User: How does an antibody grip a helical surface that mixes acidic, basic and aromatic side chains? The target is a bacterial ribosomal protein eL8/eL30/eS12/Gadd45 domain-containing protein.

Target: MSSEKNRRTANLLSICIKAGKTVRGFDSAVEAVRDGTACCVLTASDSSEKTVKEVGFYCGKFGIRHFRTELSKFDIGRLCGKETGVVAVTDKGFADGFERIISDGSQ

Starting antibody Fv: VH: QVQLVQSGAEVKKPGASVKVSCKASGYTFTDYRLHWVRQAPGQGLEWMGYINPRLNKIKYNEKFKGKATMTSDTSASTAYMELSSLRSDDTAVYYCARELYRSFAMAYWGQGTTVTVSS VL: DIVMTQSPSTLSASVGDRVTITCKASQSVNNVLAWYQQKPGKAPKLLISDASNLRSGVPSRFSGSGSGTEFTLTISSLQPDDFATYFCQQYLKAPYTFGQGTKLEIK

A model of the two together, with the target as the first chain:
């Protein structure tokens, strides 16, 4: 992900957090995936391989989009007040926004 | 070995309440969601809800909101379901069930608690 | 609510027969579907998870297939122990609805 994509992702995530449209942490994100409130899940660039695989498994199972970001746990922590490797986005509009940012480099 | 042992059969009059217990053993209670499922006489299975004891989160089937109250006591590894304002159509067998790891299918079932509501 | 419709409601068969039970969902449940066996006076027993994953200890004559909206449970050679009621359940989206059941009776 380019430096510009990383900045756009962080900016959108900041707005999403301020709108109250996120839950943070692995357990809370999986619960949101299961109960149908998650529209996508973001993982940090330095999340463990195990964490990324587990998030991908649950997202795939429930038909929820999973985006592997280049934001570190530290970068995400500055936005939401506590370091985390996993953030679920609970609004479709924001989730579509993250998808557009990630796919933009091919158009 | 995973076991779910439920409280005994109950006979109640209309308007009363009942609290069914489900004591879990053989695993770490907070690692798995516990579901409640009912089966009226001669009928199919009906999902009532689950409790997630790690997050203290409850998901109800909307049909049973106001009828059922689900709680747990982590120190006792026990889940509870209270049914209020009992009516004759609350007569059923009530099961608790624990999920499988990762798949979330309900693999471990209590023996069931028969609740009979009659005048 | 996602409606799960089983067919047939009752099935008469003989020992050694190949038996197929169908479960239809009112909307896609991906592969997030289980099959249970229940005998009178007993709790349900999980046979198959995620449409096709046979539970450890369940005889290999049981198999499941399907995805999306149509699923089948197959018993390749019916045994006396298999006469019971069978339920499908979707657990993709709450409420986690069951099919109405299929009673498998001896012919």
């Amino acid at each position: 992900m380019s430096s510009e994509k990383n900045r756009r992702t962080a900016n959108l995530l900041s707005i999403c957090i301020k709108a109250g449209k996120t839950v943070r942490g692995f357990d809370s994100a999986v619960e949101a995936v299961r109960d149908g409130t998650a529209c996508c899940v973001l993982t940090a660039s330095d999340s463990s391989e195990k964490t990324v695989k587990e998030v991908g498994f649950y997202c795939g199972k429930f038909g929820i989009r999973h985006f592997r970001t280049e934001l570190s746990k530290f970068d995400i922590g500055r936005l939401c007040g506590k370091e985390t490797g996993v953030v679920a986005v609970t609004d479709k509009g924001f989730a579509d926004g993250f998808e557009r940012i990630i796919s933009d480099g091919s158009q | 070995q995973v076991q779910l042992v439920q409280s005994g059969a109950e006979v109640k009059k209309p308007g009363a309440s009942v609290k069914v217990s489900c004591k879990a053993s053989g695993y770490t209670f907070t690692d798995y969601r516990l579901h409640w499922v009912r089966q009226a006489p001669g009928q199919g299975l009906e999902w009532m809800g689950y409790i997630n004891p790690r997050l203290n989160k409850i998901k109800y089937n909307e049909k049973f909101k106001g009828k059922a109250t689900m709680t747990s006591d982590t120190s006792a590894s026990t889940a509870y379901m209270e049914l209020s304002s009992l009516r004759s159509d609350d007569t059923a067998v009530y099961y608790c069930a624990r999920e499988l790891y990762r798949s979330f299918a309900m693999a471990y079932w209590g023996q069931g608690t028969t609740v009979t509501v009659s005048s | 609510d996602i409606v799960m419709t089983q067919s047939p409601s009752t099935l008469s068969a003989s020992v050694g027969d190949r038996v197929t039970i169908t479960c239809k969902a009112s909307q896609s449940v991906n592969n997030v579907l289980a099959w249970y066996q229940q005998k009178p006076g007993k709790a349900p027993k999980l046979l198959i998870s995620d449409a096709s994953n046979l539970r450890s200890g369940v005889p290999s004559r049981f198999s499941g297939s399907g995805s999306g909206t149509e699923f089948t449970l197959t018993i390749s050679s019916l045994q006396p122990d298999d006469f019971a009621t069978y339920f499908c359940q979707q657990y993709l989206k709450a409420p986690y609805t069951f099919g109405q059941g299929t009673k498998l009776e001896i012919k």

Advisor: It has to complement both kinds of charge while covering the nonpolar rings. All structures and binding effects here come from computational prediction, not laboratory measurement. Numbering is sequential along each chain. HC and LC mark the antibody's heavy and light chains, and residues without either label belong to the target. Each mutant is built on and compared with the running best, initially the starting Fv.

User: What's the binding verdict on HC E99W/LC D50E?

Advisor: Unfavorable: much weaker predicted binding. HC E99 forms a salt bridge with R34, and LC D50 with K61. Tryptophan removes one charge and glutamate lengthens the other side chain, but the mutant cannot be placed reliably, so either could be responsible.

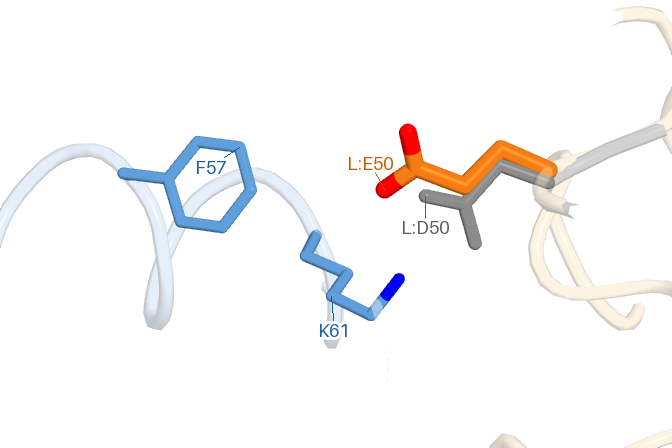
LC D50E near F57 and K61, overlaid on the earlier pose, with the old side chain gray, the new one orange and target residues blue. Each close-up shows one of several predicted models, with close polar atoms joined by dashes; the text follows the consensus of the predictions, so the two can differ.

User: Say what HC L55F/LC N30L does to the interaction with the target.

Advisor: It tightens the predicted interaction, making this the running best. HC F55 keeps the leucine's contacts with D27 and E31 and adds S28. LC L30 rests against F62, which the asparagine only grazes. Meanwhile HC R33 gains a salt bridge to D35, and HC Y50 moves its hydrogen bond from E31 to D35. Better packing may explain the gain, though neither mutation is isolated.

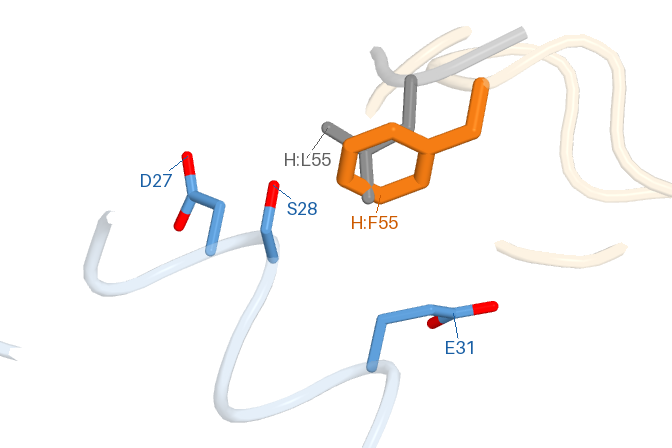
HC L55F beside D27, S28 and E31.

User: Briefly: LC L30V/LC Y91R and binding?

Advisor: Predicted to impair it greatly. The shorter valine gives up packing against F62, while arginine, like the tyrosine it replaces, hardly reaches the target. HC R33 and HC Y50 also lose their bonds to D35, and HC K57 its salt bridge to E31.

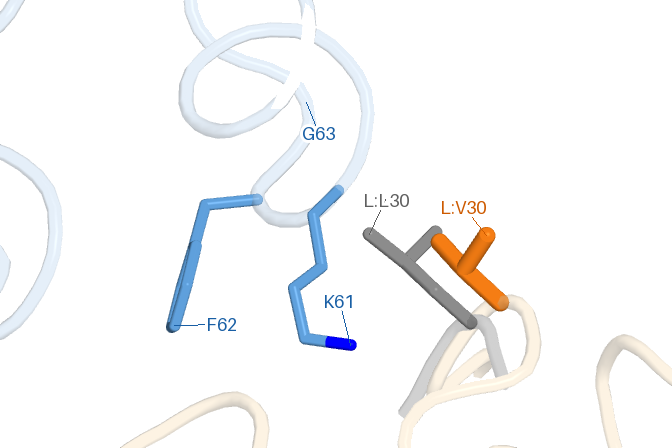
LC L30V with K61, F62 and G63.

User: What's the verdict on HC R102A?

Advisor: Unfavorable: computed binding is far weaker. HC R102 pairs with E54 and lies against F57. Alanine offers neither charge nor reach, which probably explains why no dependable binding arrangement emerges.

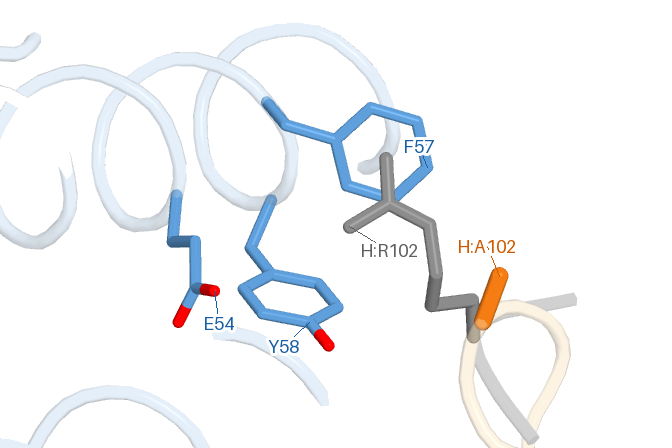
HC R102A near E54, F57 and Y58.

User: What does HC R33I/LC L30I do to the interaction?

Advisor: It loosens the modelled interaction severely, leaving the antibody's placement uncertain. HC R33 bridges to both E31 and D35, which isoleucine cannot do. That looks costlier than reshaping LC L30 against F62, but the two effects are not separated.

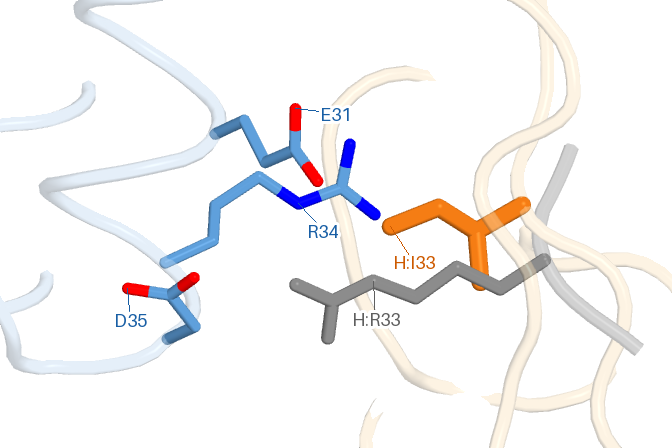
HC R33I beside E31, R34 and D35.

User: Briefly: HC R33D and binding?

Advisor: Expected to impair it badly, with no credible complex. HC R33 sits close to the like-charged R34, yet reversing its charge does not help. Aspartate presumably forfeits both salt bridges and repels E31 and D35.

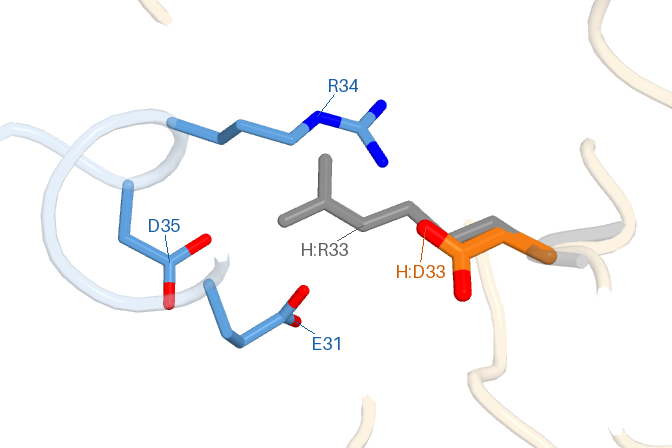
HC R33D overlaid on the earlier pose, with E31, R34 and D35.

User: What's the binding verdict on HC Y50A/HC F55H?

Advisor: Unfavorable: much weaker in the prediction. The tyrosine's hydrogen bond to D35 and the phenylalanine's packing disappear, and neither replacement holds a lasting contact. The antibody shifts, pairing HC D31 with K50 while HC R33 leaves R34 and D35. One or both original rings may help seat it.

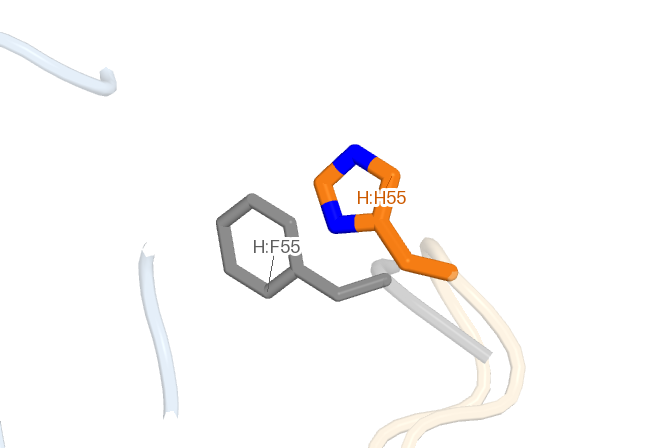
HC F55H, with the old binder overlaid on the new pose and no target residue close enough to draw.

User: Say what HC S103K/LC L92Y does to the interaction.

Advisor: It loosens the computed interaction drastically. HC S103 makes a backbone hydrogen bond with K61, and LC L92 leans on F62. Lysine might repel K61, or tyrosine might fit poorly, but there is no trustworthy structure to tell which.

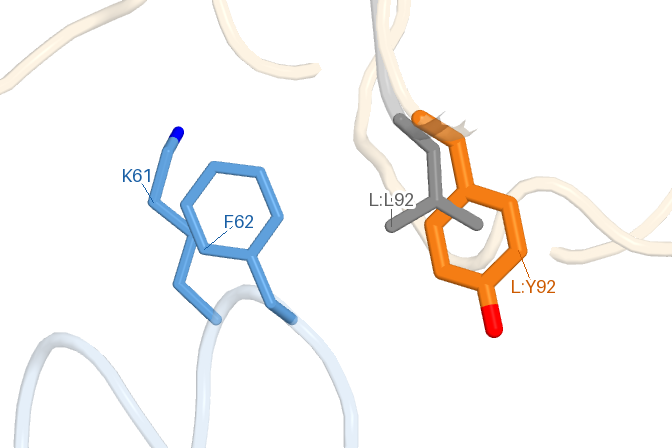
LC L92Y overlaid on the earlier pose, near K61 and F62.

User: Briefly: HC N52F/LC V32L and binding?

Advisor: Predicted to impair it. HC N52 trades its hydrogen bond to E31 for phenylalanine packing against F26 and D27. LC L32 meets R34 and F62, whereas valine only brushes K61. The antibody moves, and HC R33 swaps E31 for D27, so the added packing apparently fails to repay the disturbed polar contacts.

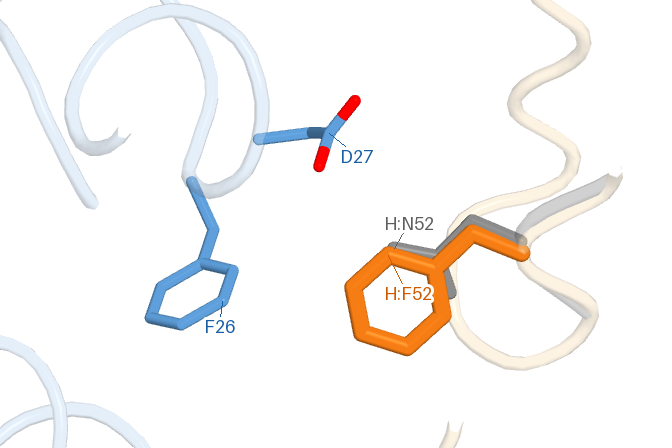
HC N52F near F26 and D27, with the old binder overlaid on the new pose.

User: What's the verdict on HC R33Y/LC L92D?

Advisor: Unfavorable: far weaker modelled binding, with no settled orientation. Tyrosine cannot reproduce the salt bridges to E31 and D35, and aspartate puts a charge where leucine covers F62. Either mismatch could contribute.

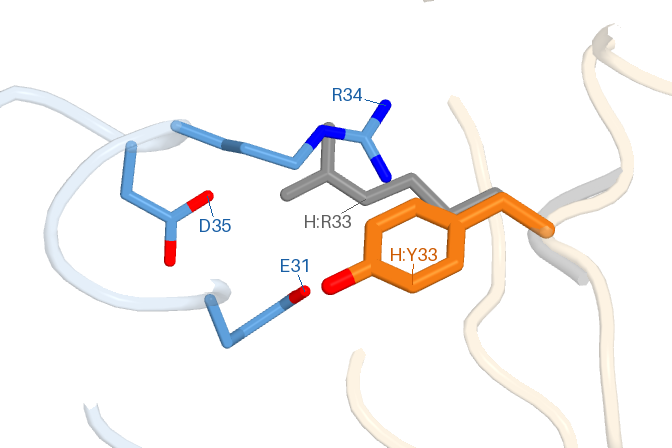
HC R33Y overlaid on the earlier pose, beside E31, R34 and D35.

User: What does LC L92F do to the interaction?

Advisor: It tightens the predicted interaction, and this mutant becomes the running best. Both side chains contact F62, so the partner is unchanged. The broader aromatic ring plausibly fits against it better, and here the gain belongs to a single mutation.

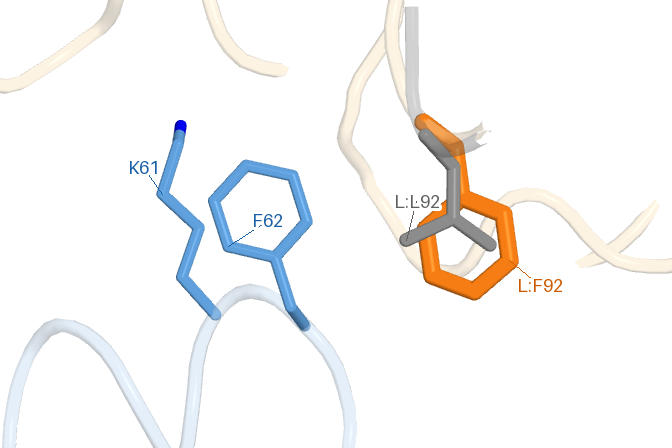
LC L92F with K61 and F62.

User: Briefly: LC V32R/LC F92N and binding?

Advisor: Expected to impair it severely, and no reliable complex results. In the running best LC V32 lies against K61, so arginine could bring like charges together. Asparagine also removes the ring that meets F62.

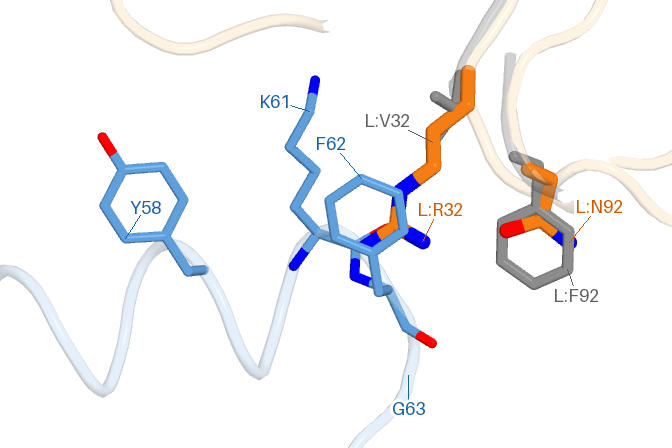
LC V32R/LC F92N overlaid on the earlier pose, with Y58, K61, F62 and G63.

User: What's the binding verdict on LC Y91R alone?

Advisor: Unfavorable: weaker computed binding. The tyrosine only skims K61 and F62, but arginine brings positive charge near R34, and HC S103 loses its backbone hydrogen bond with K61. Repulsion may therefore matter even at a position with little direct contact.

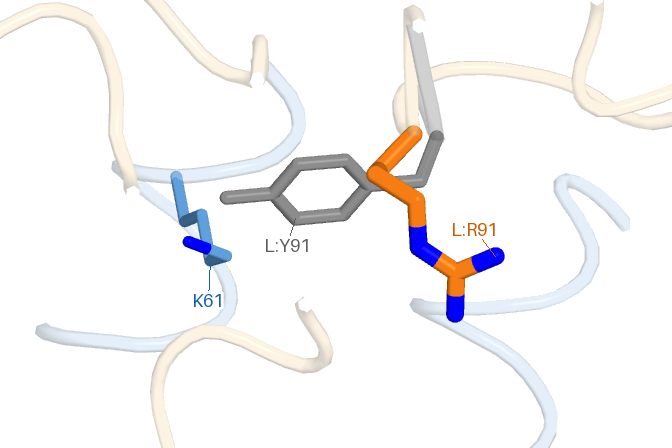
LC Y91R near K61.

User: Say what HC R102E/LC V32L does to the interaction.

Advisor: It greatly loosens the modelled interaction, leaving no convincing fit. Glutamate replaces the partner of E54 with a like charge, a likely penalty given the alanine result. Any effect of leucine beside K61 is unresolved.

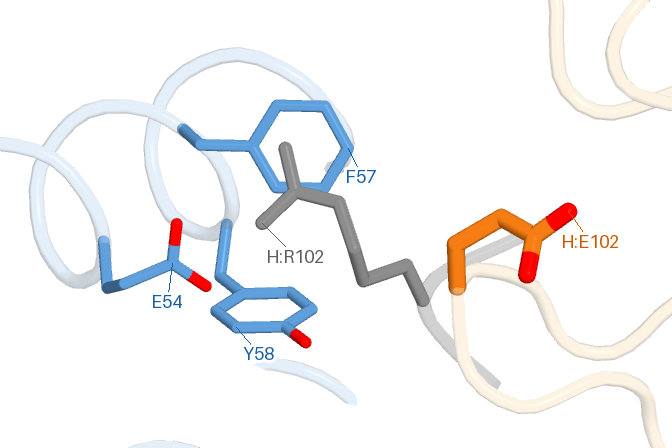
HC R102E overlaid on the earlier pose, near E54, F57 and Y58.

User: Briefly: HC K57Y/HC R102T and binding?

Advisor: Predicted to impair it. HC K57's salt bridges to E31 and D35 give way to a tyrosine that packs against D27 and E31 and hydrogen-bonds to the latter. Threonine loses E54 and F57, making a backbone hydrogen bond with K61 instead. The antibody repositions, and its new contacts seem poor compensation.

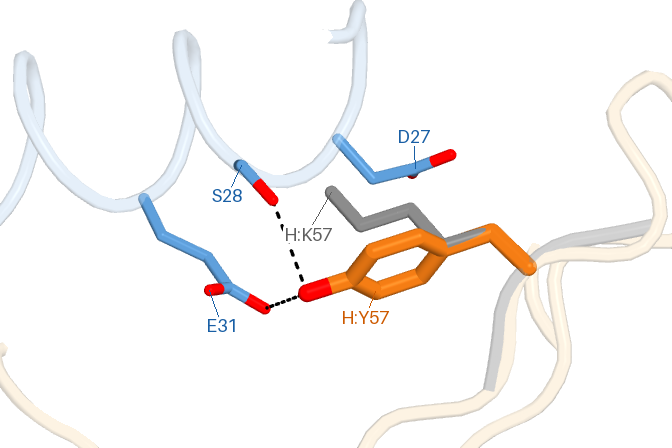
HC K57Y with D27, S28 and E31, the old binder overlaid on the new pose.

User: What's the verdict on HC P53S/HC R54K?

Advisor: Favorable: stronger predicted binding, so both mutations join the running best. Lysine keeps the arginine's salt bridge to D27, and neither proline nor serine consistently touches the target. The contacts don't explain the gain, though replacing proline might let the loop settle differently.

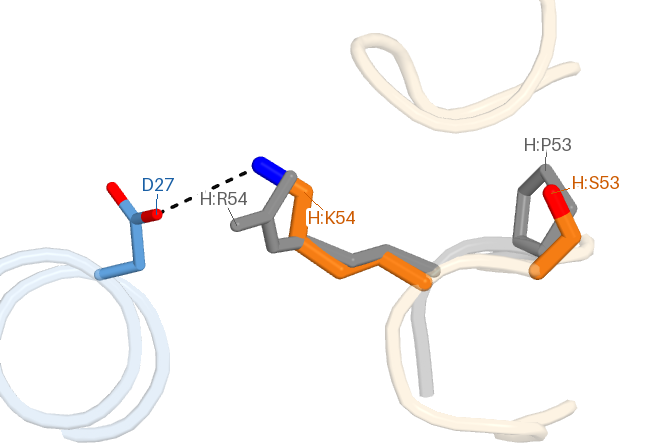
HC P53S/HC R54K near D27.

User: What does HC R33N/HC N52K do to the interaction?

Advisor: It loosens the computed interaction. HC N33 offers a hydrogen bond to E31 in place of arginine's salt bridges. HC K52 drops the old hydrogen bond to E31 but lies against that residue and pairs with D35. HC Y50 switches to E31, and HC F104 loses contact with K61. Relocating the positive charge may compensate, but only partly.

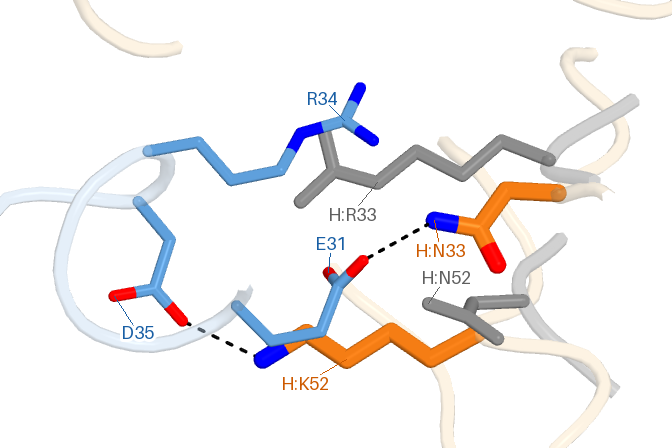
HC R33N/HC N52K beside E31, R34 and D35.

User: Briefly: HC R33E/LC Y96Q and binding?

Advisor: Expected to impair it greatly. Glutamate does pair with R34, but the bridges to E31 and D35 go. So do the bonds from HC Y50 to D35, HC N52 to E31 and HC K54 to D27. LC position 96 only grazes R34 either way, making charge reversal the likelier cause.

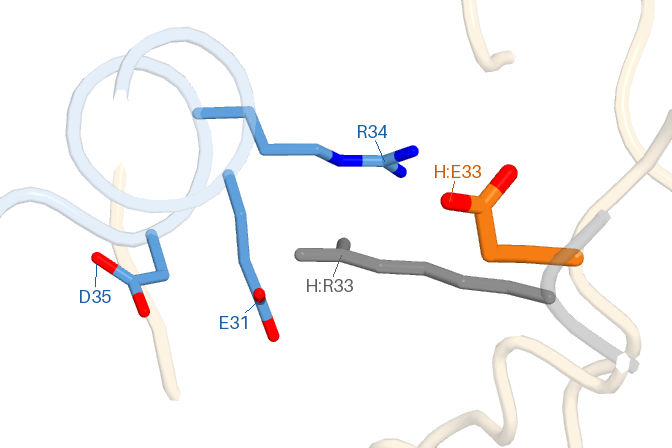
HC R33E with E31, R34 and D35.

User: Which design is best overall?

Advisor: The one carrying HC P53S/HC R54K/HC L55F/LC N30L/LC L92F. It is predicted to bind far better than the start, and its interface is modelled with confidence.

Its sequence: VH: QVQLVQSGAEVKKPGASVKVSCKASGYTFTDYRLHWVRQAPGQGLEWMGYINSKFNKIKYNEKFKGKATMTSDTSASTAYMELSSLRSDDTAVYYCARELYRSFAMAYWGQGTTVTVSS VL: DIVMTQSPSTLSASVGDRVTITCKASQSVLNVLAWYQQKPGKAPKLLISDASNLRSGVPSRFSGSGSGTEFTLTISSLQPDDFATYFCQQYFKAPYTFGQGTKLEIK

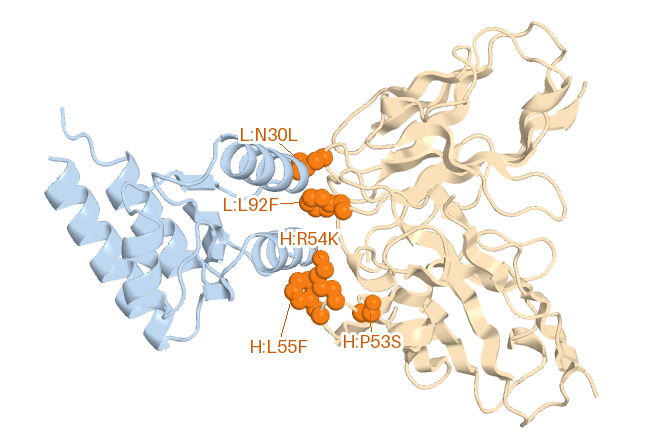
The whole final complex, target pale blue and binder pale orange, with side chains that differ from the start as orange spheres.

User: What does this target want from a binder?

Advisor: The predictions favor positive side chains facing its acids: HC R33 and HC K57 at E31 and D35, HC K54 at D27, and HC R102 at E54. HC Y50, HC N52 and HC S103 add hydrogen bonds, while acidic HC E99 and LC D50 answer R34 and K61.

They also favor nonpolar cover, with aromatic HC F55 over D27, S28 and E31, and HC F104, LC L30, LC V32 and LC F92 around F62. They argue against removing or reversing the charge of HC R33 or HC R102, and against arginine at LC position 91. Less certainly, since the evidence comes from paired mutations, they discourage small polar residues at LC position 92 and trading established polar bonds for extra bulk.